# Shaping a minibinder for a sterol-binding protein from Myxococcia

A methionine sits on a helix of this sterol-binding protein from Myxococcia, its long, flexible side chain available to a partner. Around it lie two more methionines, a phenylalanine and a leucine, forming a greasy patch edged by loops that carry asparagines. Our starting design is a 72-residue minibinder that lays its first two helices across this patch.

Target sequence: MSEVKSTFEQIQERFDAGADLGDLAAVYVFKLGDDAGDWTLRIADGKGSVEEGAAEDGTCTINVSAENFVNMVSKKANPQMLFMTGKLKVTGNMGQALKLQKVLG

Starting binder: SEEEREELYDFFIDLMEDVEGMLPPGDFNEAFNILAEKARELAKNPGLSKEEKREELRESVEEVVEEIRERN

Predicted structure:
């Protein structure tokens, strides 16, 4: 099982355990590269789900390497620093991107 | 200096979170991108103190947000 897949499973477990997502409604598409693929986090109504693949209804697309993604979720990398140094790129709703740290735990 | 850069960027993000609701999403995206570049420029400026960089950034955020609101 890839480290990326395990990381997304951890995110889903946090959502299932009742993570506080507030009133956020967003469809985050993570584009991690050839080996890790695309992944979608769908958040609405206080619930979150993880899907493999890039949703066509994405509202906030995040381009970031698989390594930086794993580090970001494990709190080894700061999403703001990744963005400001060009290692994380956002397409779509920037306000939703600002809430990403809350989403990822 | 990397710690100072991270602190400035965290300060920038806090400022942008405060103004997010003041602009439509497309205008917020525009403001965010303009001001992120200003934050990067300030981070590279050895002639300004930490406090001076924060003050200039706050002023820039206010100016950019105001200019965008006046355009519309």
């Amino acid at each position: 099982m890839s480290e990326v897949k395990s990381t997304f499973e951890q995110i889903q477990e946090r959502f299932d355990a009742g993570a506080d997502l507030g009133d956020l409604a967003a469809v985050y598409v993570f584009k991690l590269g050839d080996d890790a693929g695309d992944w979608t986090l769908r958040i609405a109504d206080g619930k979150g789900s993880v899907e493999e693949g890039a949703a066509e209804d994405g509202t906030c697309t995040i381009n970031v390497s698989a390594e930086n993604f794993v580090n970001m979720v494990s709190k080894k990398a700061n999403p703001q620093m990744l963005f400001m140094t060009g290692k994380l790129k956002v397409t779509g709703n920037m306000g939703q991107a600002l809430k990403l740290q809350k989403v990822l735990g | 200096s990397e710690e100072e850069r991270e602190e400035l960027y965290d300060f920038f993000i806090d400022l942008m979170e405060d103004v997010e609701g003041m602009l439509p999403p497309g205008d917020f995206n525009e403001a965010f991108n303009i001001l992120a570049e200003k934050a990067r420029e300030l981070a590279k400026n050895p002639g300004l103190s930490k406090e001076e960089k924060r003050e200039e950034l706050r002023e820039s955020v206010e100016e950019v947000v105001e200019e965008i609101r006046e355009r519309n």

Nothing here is measured: the structures are computed, and the effect of each substitution is inferred from how a model judges the interface. Each step alters the best design so far, the incumbent, and is compared with it. Substitutions are always in the binder.

1. What does R40Y do on the binder's second helix? Predicted binding is much weaker. R40 lies against the target's M84, the methionine we began with, and hydrogen bonds to its backbone. With tyrosine, the model finds no convincing placement for the binder. Arginine has a flexible, partly greasy stalk ending in hydrogen bond donors, and a rigid ring probably cannot do both jobs in the same space. The starting design remains the incumbent.

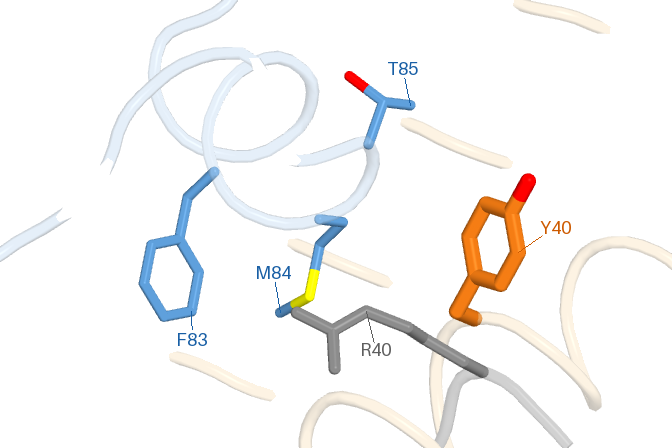
R40Y beside the target's F83, M84 and T85, with the old side chain in gray, the new one in orange and target residues in blue. Throughout, dashed lines are the polar contacts of just the one model drawn; the text follows the consensus of the predictions, so the two can differ.

2. How does F12W/E17K/F32R fare? It is strongly disfavored by the calculation. In the incumbent, F12 rests on the target's M84, E17 grazes L98, and F32 nestles among F83, M94 and L98. The variant has no reliable pose from which to read new contacts. A charged arginine among those nonpolar residues is the natural suspect, but the three substitutions are not separated here.

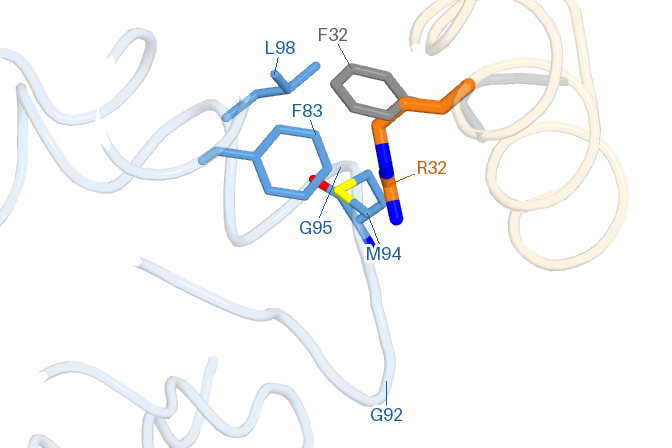
F32R, with the variant laid onto the earlier design's pose, near the target's F83, G92, M94, G95 and L98.

3. And N29I, on the second helix? This substitution is expected to hurt badly. The N29 amide hydrogen bonds to the target's backbone at G92 and M94, where a loop leads into a helix. Isoleucine is similar in size but has no polar atoms in its side chain, and the model can no longer place the binder with confidence. Leaving those backbone groups without a partner is a likely cause.

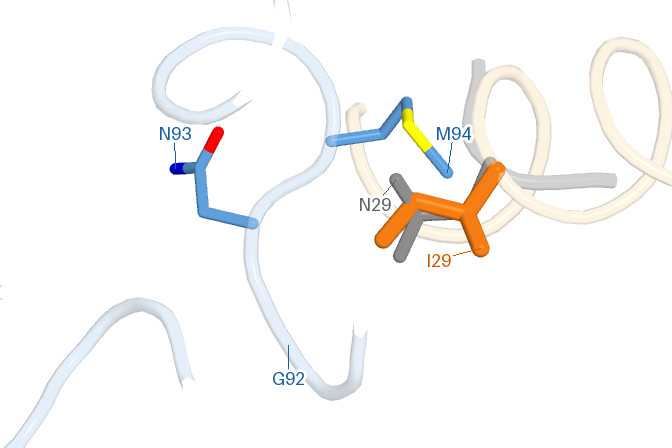
N29I next to the target's G92, N93 and M94.

4. What happens with Y9L on the first helix? Predicted binding is weaker. Leucine touches the target's M81 and M84 just as tyrosine does, but elsewhere the binder's E6 loses its hydrogen bond to N78, while E17 settles against L98. Methionine pairs well with aromatic rings, so the smaller leucine may cover these residues less fully and let the helix shift. Y9 stays.

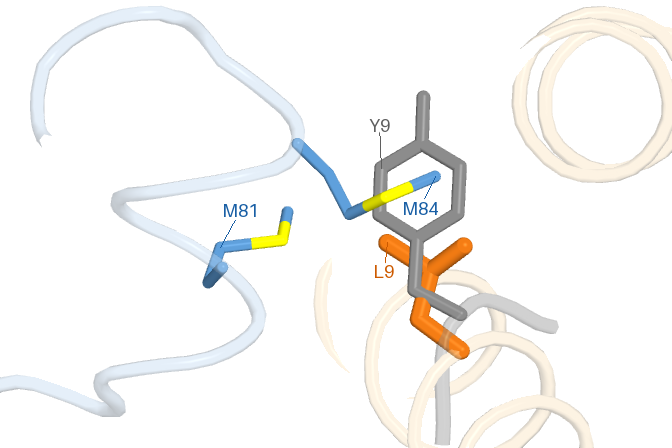
Y9L against the target's M81 and M84.

5. Does I13F/E20D/P25E change the picture? The calculation favors it, and it becomes the incumbent. Where I13 meets the target's Q80 and L98, F13 keeps both and also reaches F83 and M84. D20 retains the salt bridge to K99 but gives up the contact with G95. E25 lies against N93 and hydrogen bonds to its backbone, where proline only brushed past. A larger ring filling out the nonpolar center is an attractive explanation, though the gain belongs to the group.

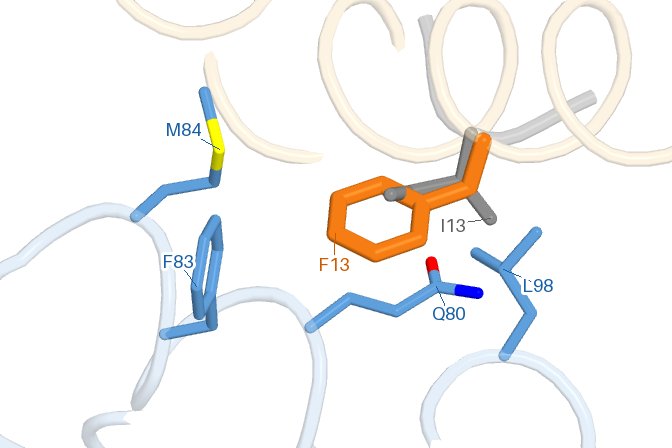
I13F among the target's Q80, F83, M84 and L98.

6. What about E25F on this new incumbent? It is expected to hurt. Phenylalanine rests on the target's G92 and N93, and the glutamate's hydrogen bond to the N93 backbone disappears. This polar loop probably offers a large ring little nonpolar surface to bury, so the added contact brings no benefit. E25 is kept.

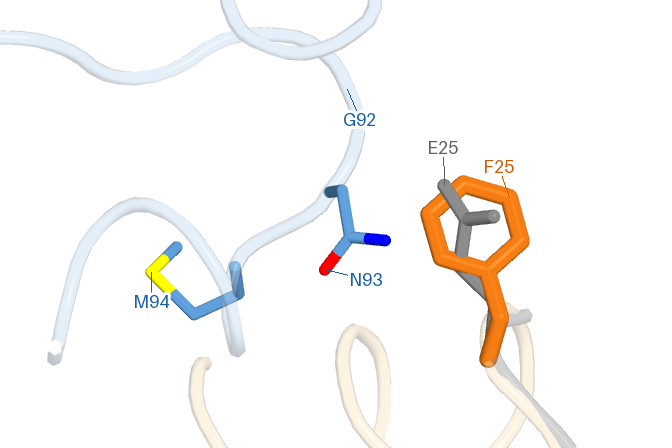
E25F by the target's G92, N93 and M94.

7. Where does E25N/A36L/A39M lead? To much weaker predicted binding. N25 scarcely reaches the target's N93. L36 adds F83 to the M84 contact that alanine makes, and M39 leans on M84, which A39 only skims. Meanwhile the binder's F12 comes away from M84 and F32 from L98. The larger side chains may be propping the binder off the patch, trading established aromatic contacts for new ones, although no single substitution can be blamed.

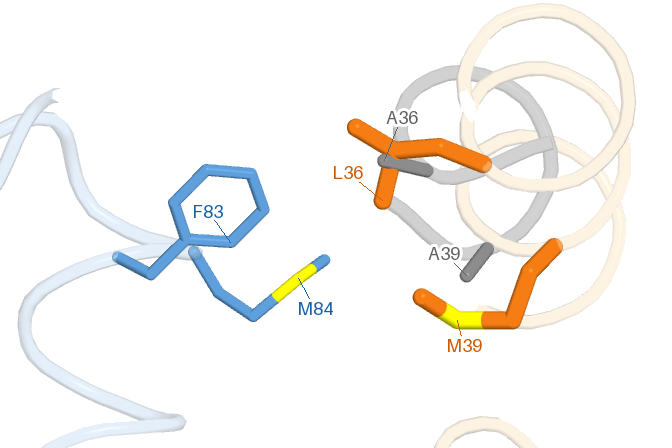
A36L and A39M near the target's F83 and M84.

8. How does the calculation treat R5P/E6D/A36G? It disfavors the combination. P5 loses the arginine's faint contact with the target's M81. The shorter D6 still touches M81 but makes no hydrogen bond to N78, and G36 all but lets go of M84. Elsewhere, N29 gains packing against M94 and E25 loses its bond to the N93 backbone. Proline and glycine also tend to destabilize helices, so lost contacts and a looser scaffold could both contribute.

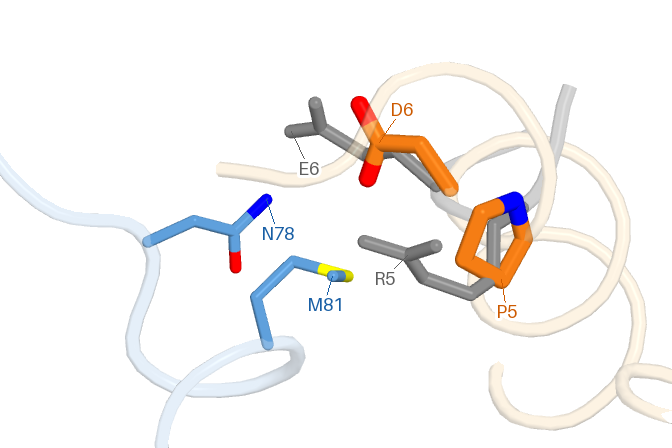
E6D and R5P with the target's N78 and M81.

9. What comes of D10N/E17K/D20V, all on the first helix? Predicted binding is stronger, and all three substitutions are carried forward. D10 hardly meets the target's N78 and Q80, whereas N10, whose amide can both donate and accept, hydrogen bonds to N78. K17 lies on L98 as the glutamate did. V20 gives up the salt bridge to K99 and only grazes G95 and L98. The new hydrogen bond may help, but it is not tested alone. The design can evidently do without the salt bridge.

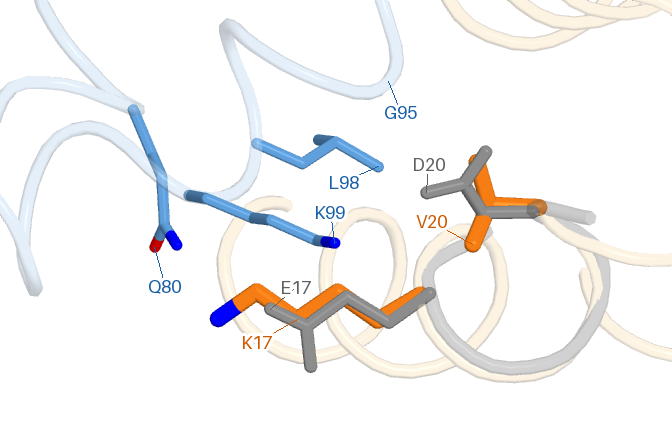
D20V and E17K near the target's Q80, G95, L98 and K99.

10. What is the effect of N10K/F13I/F28N? The set is expected to hurt a great deal. K10 loses the bond to the target's N78 and just brushes M81. I13 holds Q80 and M84 but not F83 or L98. N28 makes no lasting contact, whereas F28 covers M94, G95 and L98. The binder's E6 also loses N78 and M81, and E25 its backbone bond. Fresh contacts from V20, N29 and A36 do not compensate. Removing two rings from the greasy patch plausibly accounts for much of the loss.

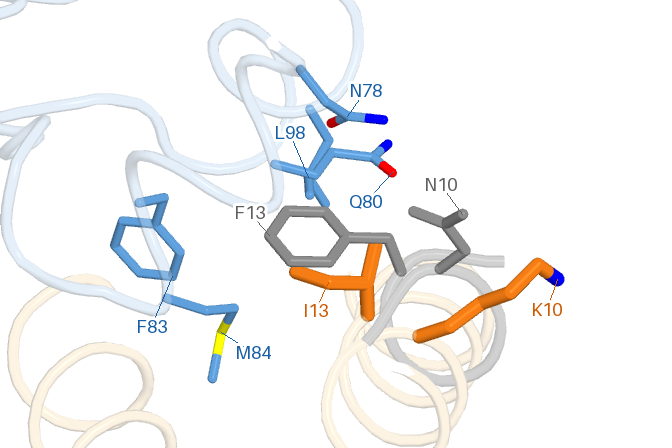
F13I and N10K with the target's N78, Q80, F83, M84 and L98.

11. Does E25P, a return to the starting residue, make a difference? Predicted binding is essentially unchanged, and the incumbent stays. Proline gives up the hydrogen bond to the target's N93 backbone and hardly touches that residue. The bond seems to be worth little here, perhaps because water can satisfy such an edge position equally well.

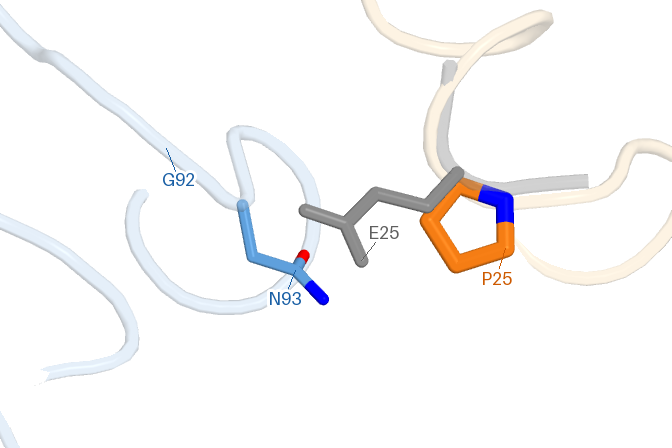
E25P beside the target's G92 and N93.

12. And E25A at the same position? The calculation is again indifferent, so E25 remains. Alanine, like proline, makes only glancing contact with the target's N93. Since both small residues are tolerated, the penalty for phenylalanine in step 6, on an earlier incumbent, more likely reflects its bulk than the missing hydrogen bond.

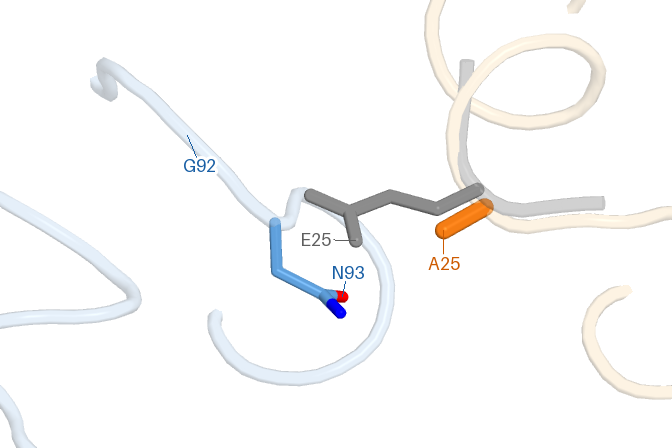
E25A beside the target's G92 and N93.

13. How does R40V compare with the incumbent? It is heavily disfavored by the calculation. Valine barely reaches the target's M84, and its side chain cannot hydrogen bond to the backbone there. Both of arginine's interactions are lost or diminished, suggesting that nonpolar character is not enough without reach and a polar tip.

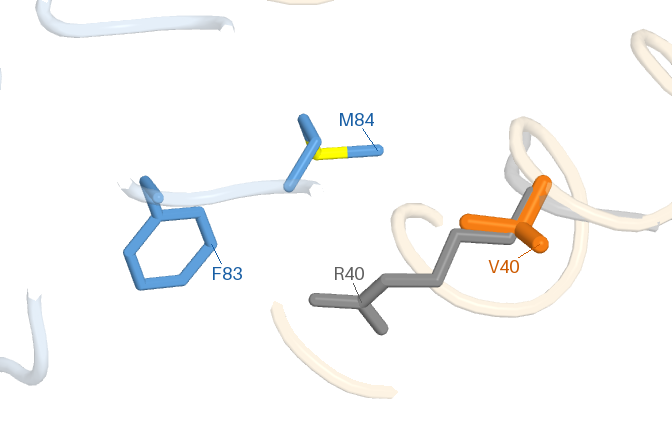
R40V near the target's F83 and M84.

14. What does Y9L/F28Y/N33G bring? Predicted binding is far weaker, and the model settles on no trustworthy arrangement. In the incumbent, Y9 covers the target's M81 and M84, F28 covers M94, G95 and L98, and N33 lightly touches M94. Y9L is already unfavorable alone in step 4. A hydroxyl added to the ring at 28, or a glycine within the helix, may deepen the loss, but there are no new contacts to decide the matter.

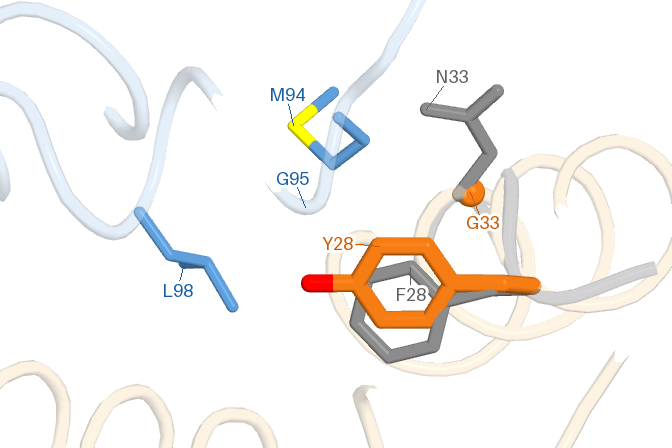
F28Y and N33G, with the variant laid onto the earlier design's pose, near the target's M94, G95 and L98.

15. What follows from the charge reversal R40E? It is expected to hurt severely, and it leaves the binder without a dependable pose. Arginine most likely donates its hydrogen bond to the backbone carbonyl of the target's M84, which a negatively charged glutamate cannot do. Tyrosine, valine and glutamate all fare poorly here, consistent with a need for length, flexibility and a donor together.

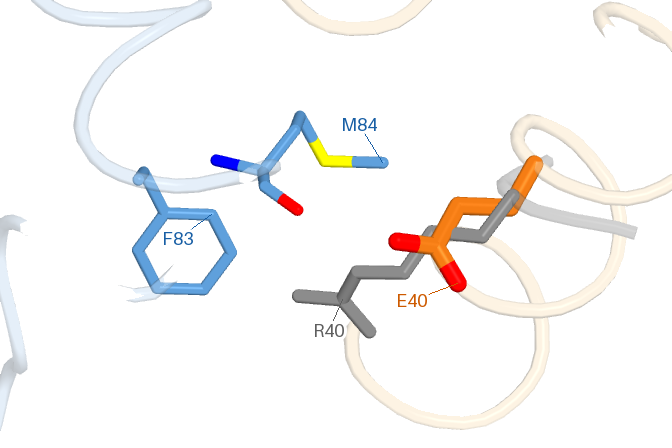
R40E by the target's F83 and M84.

16. How about F12L/K17L/F28D? The calculation disfavors it by a wide margin. L12 nearly loses the target's M84, while L17 keeps the contact with L98. D28 hydrogen bonds to the G95 backbone but abandons the phenylalanine's packing on M94, G95 and L98. V20 and N29 gain some packing, yet E25 and N29 lose their backbone bonds to N93 and M94, respectively. As in step 10, polar contact appears a poor exchange for a ring on this surface, with the caveat that other substitutions come along.

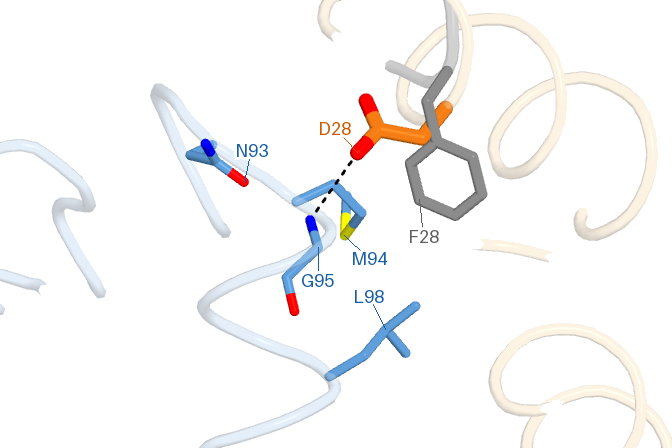
F28D among the target's N93, M94, G95 and L98.

17. What does E2Y do near the start of the first helix? Predicted binding is stronger, and the variant becomes the incumbent. Glutamate only skims the target's M81, but tyrosine lies against it, joining the binder's E6 and Y9 around that side chain. As the only substitution, it earns the credit, probably because an aromatic face suits methionine better than a carboxylate does.

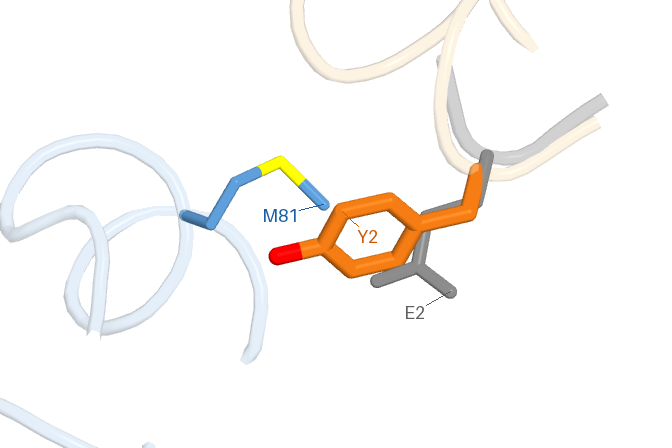
E2Y against the target's M81.

The best design overall comes from step 17 and differs from the start by E2Y/D10N/I13F/E17K/E20V/P25E. Its predicted binding is much stronger than that of the starting design, and its interface is modelled with confidence.

Final binder: SYEEREELYNFFFDLMKDVVGMLPEGDFNEAFNILAEKARELAKNPGLSKEEKREELRESVEEVVEEIRERN

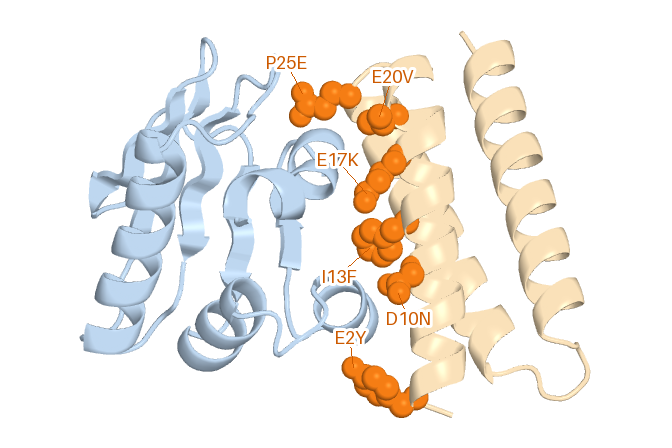
The whole final complex, with the target in pale blue, the binder in pale orange and the side chains that differ from the start as orange spheres.

So what does this target want? The predictions favor aromatic cover for its nonpolar patch: the binder's Y2 and Y9 on M81, Y9, F12 and F13 on M84, and F13, F28 and F32 across the surface formed by F83, M94 and L98. The rings at 2 and 9 are supported by single substitutions, and the others only by combinations.

They also favor two polar anchors to the target's backbone: an asparagine at binder position 29 for G92 and M94, and an arginine at 40 for M84. Every replacement tried at either position carries a large predicted cost. The binder's E6 and N10 supply hydrogen bonds to the target's N78, and alanine appears to suit the space at 36, though none of these is tested alone. Position 25 accepts glutamate, alanine or proline, and a salt bridge from position 20 is dispensable.

The calculations argue against a bulky ring at 25 and, less directly, against polar or charged residues at 28 and 32, larger side chains at 36 and 39, and glycine or proline within the contacting helices.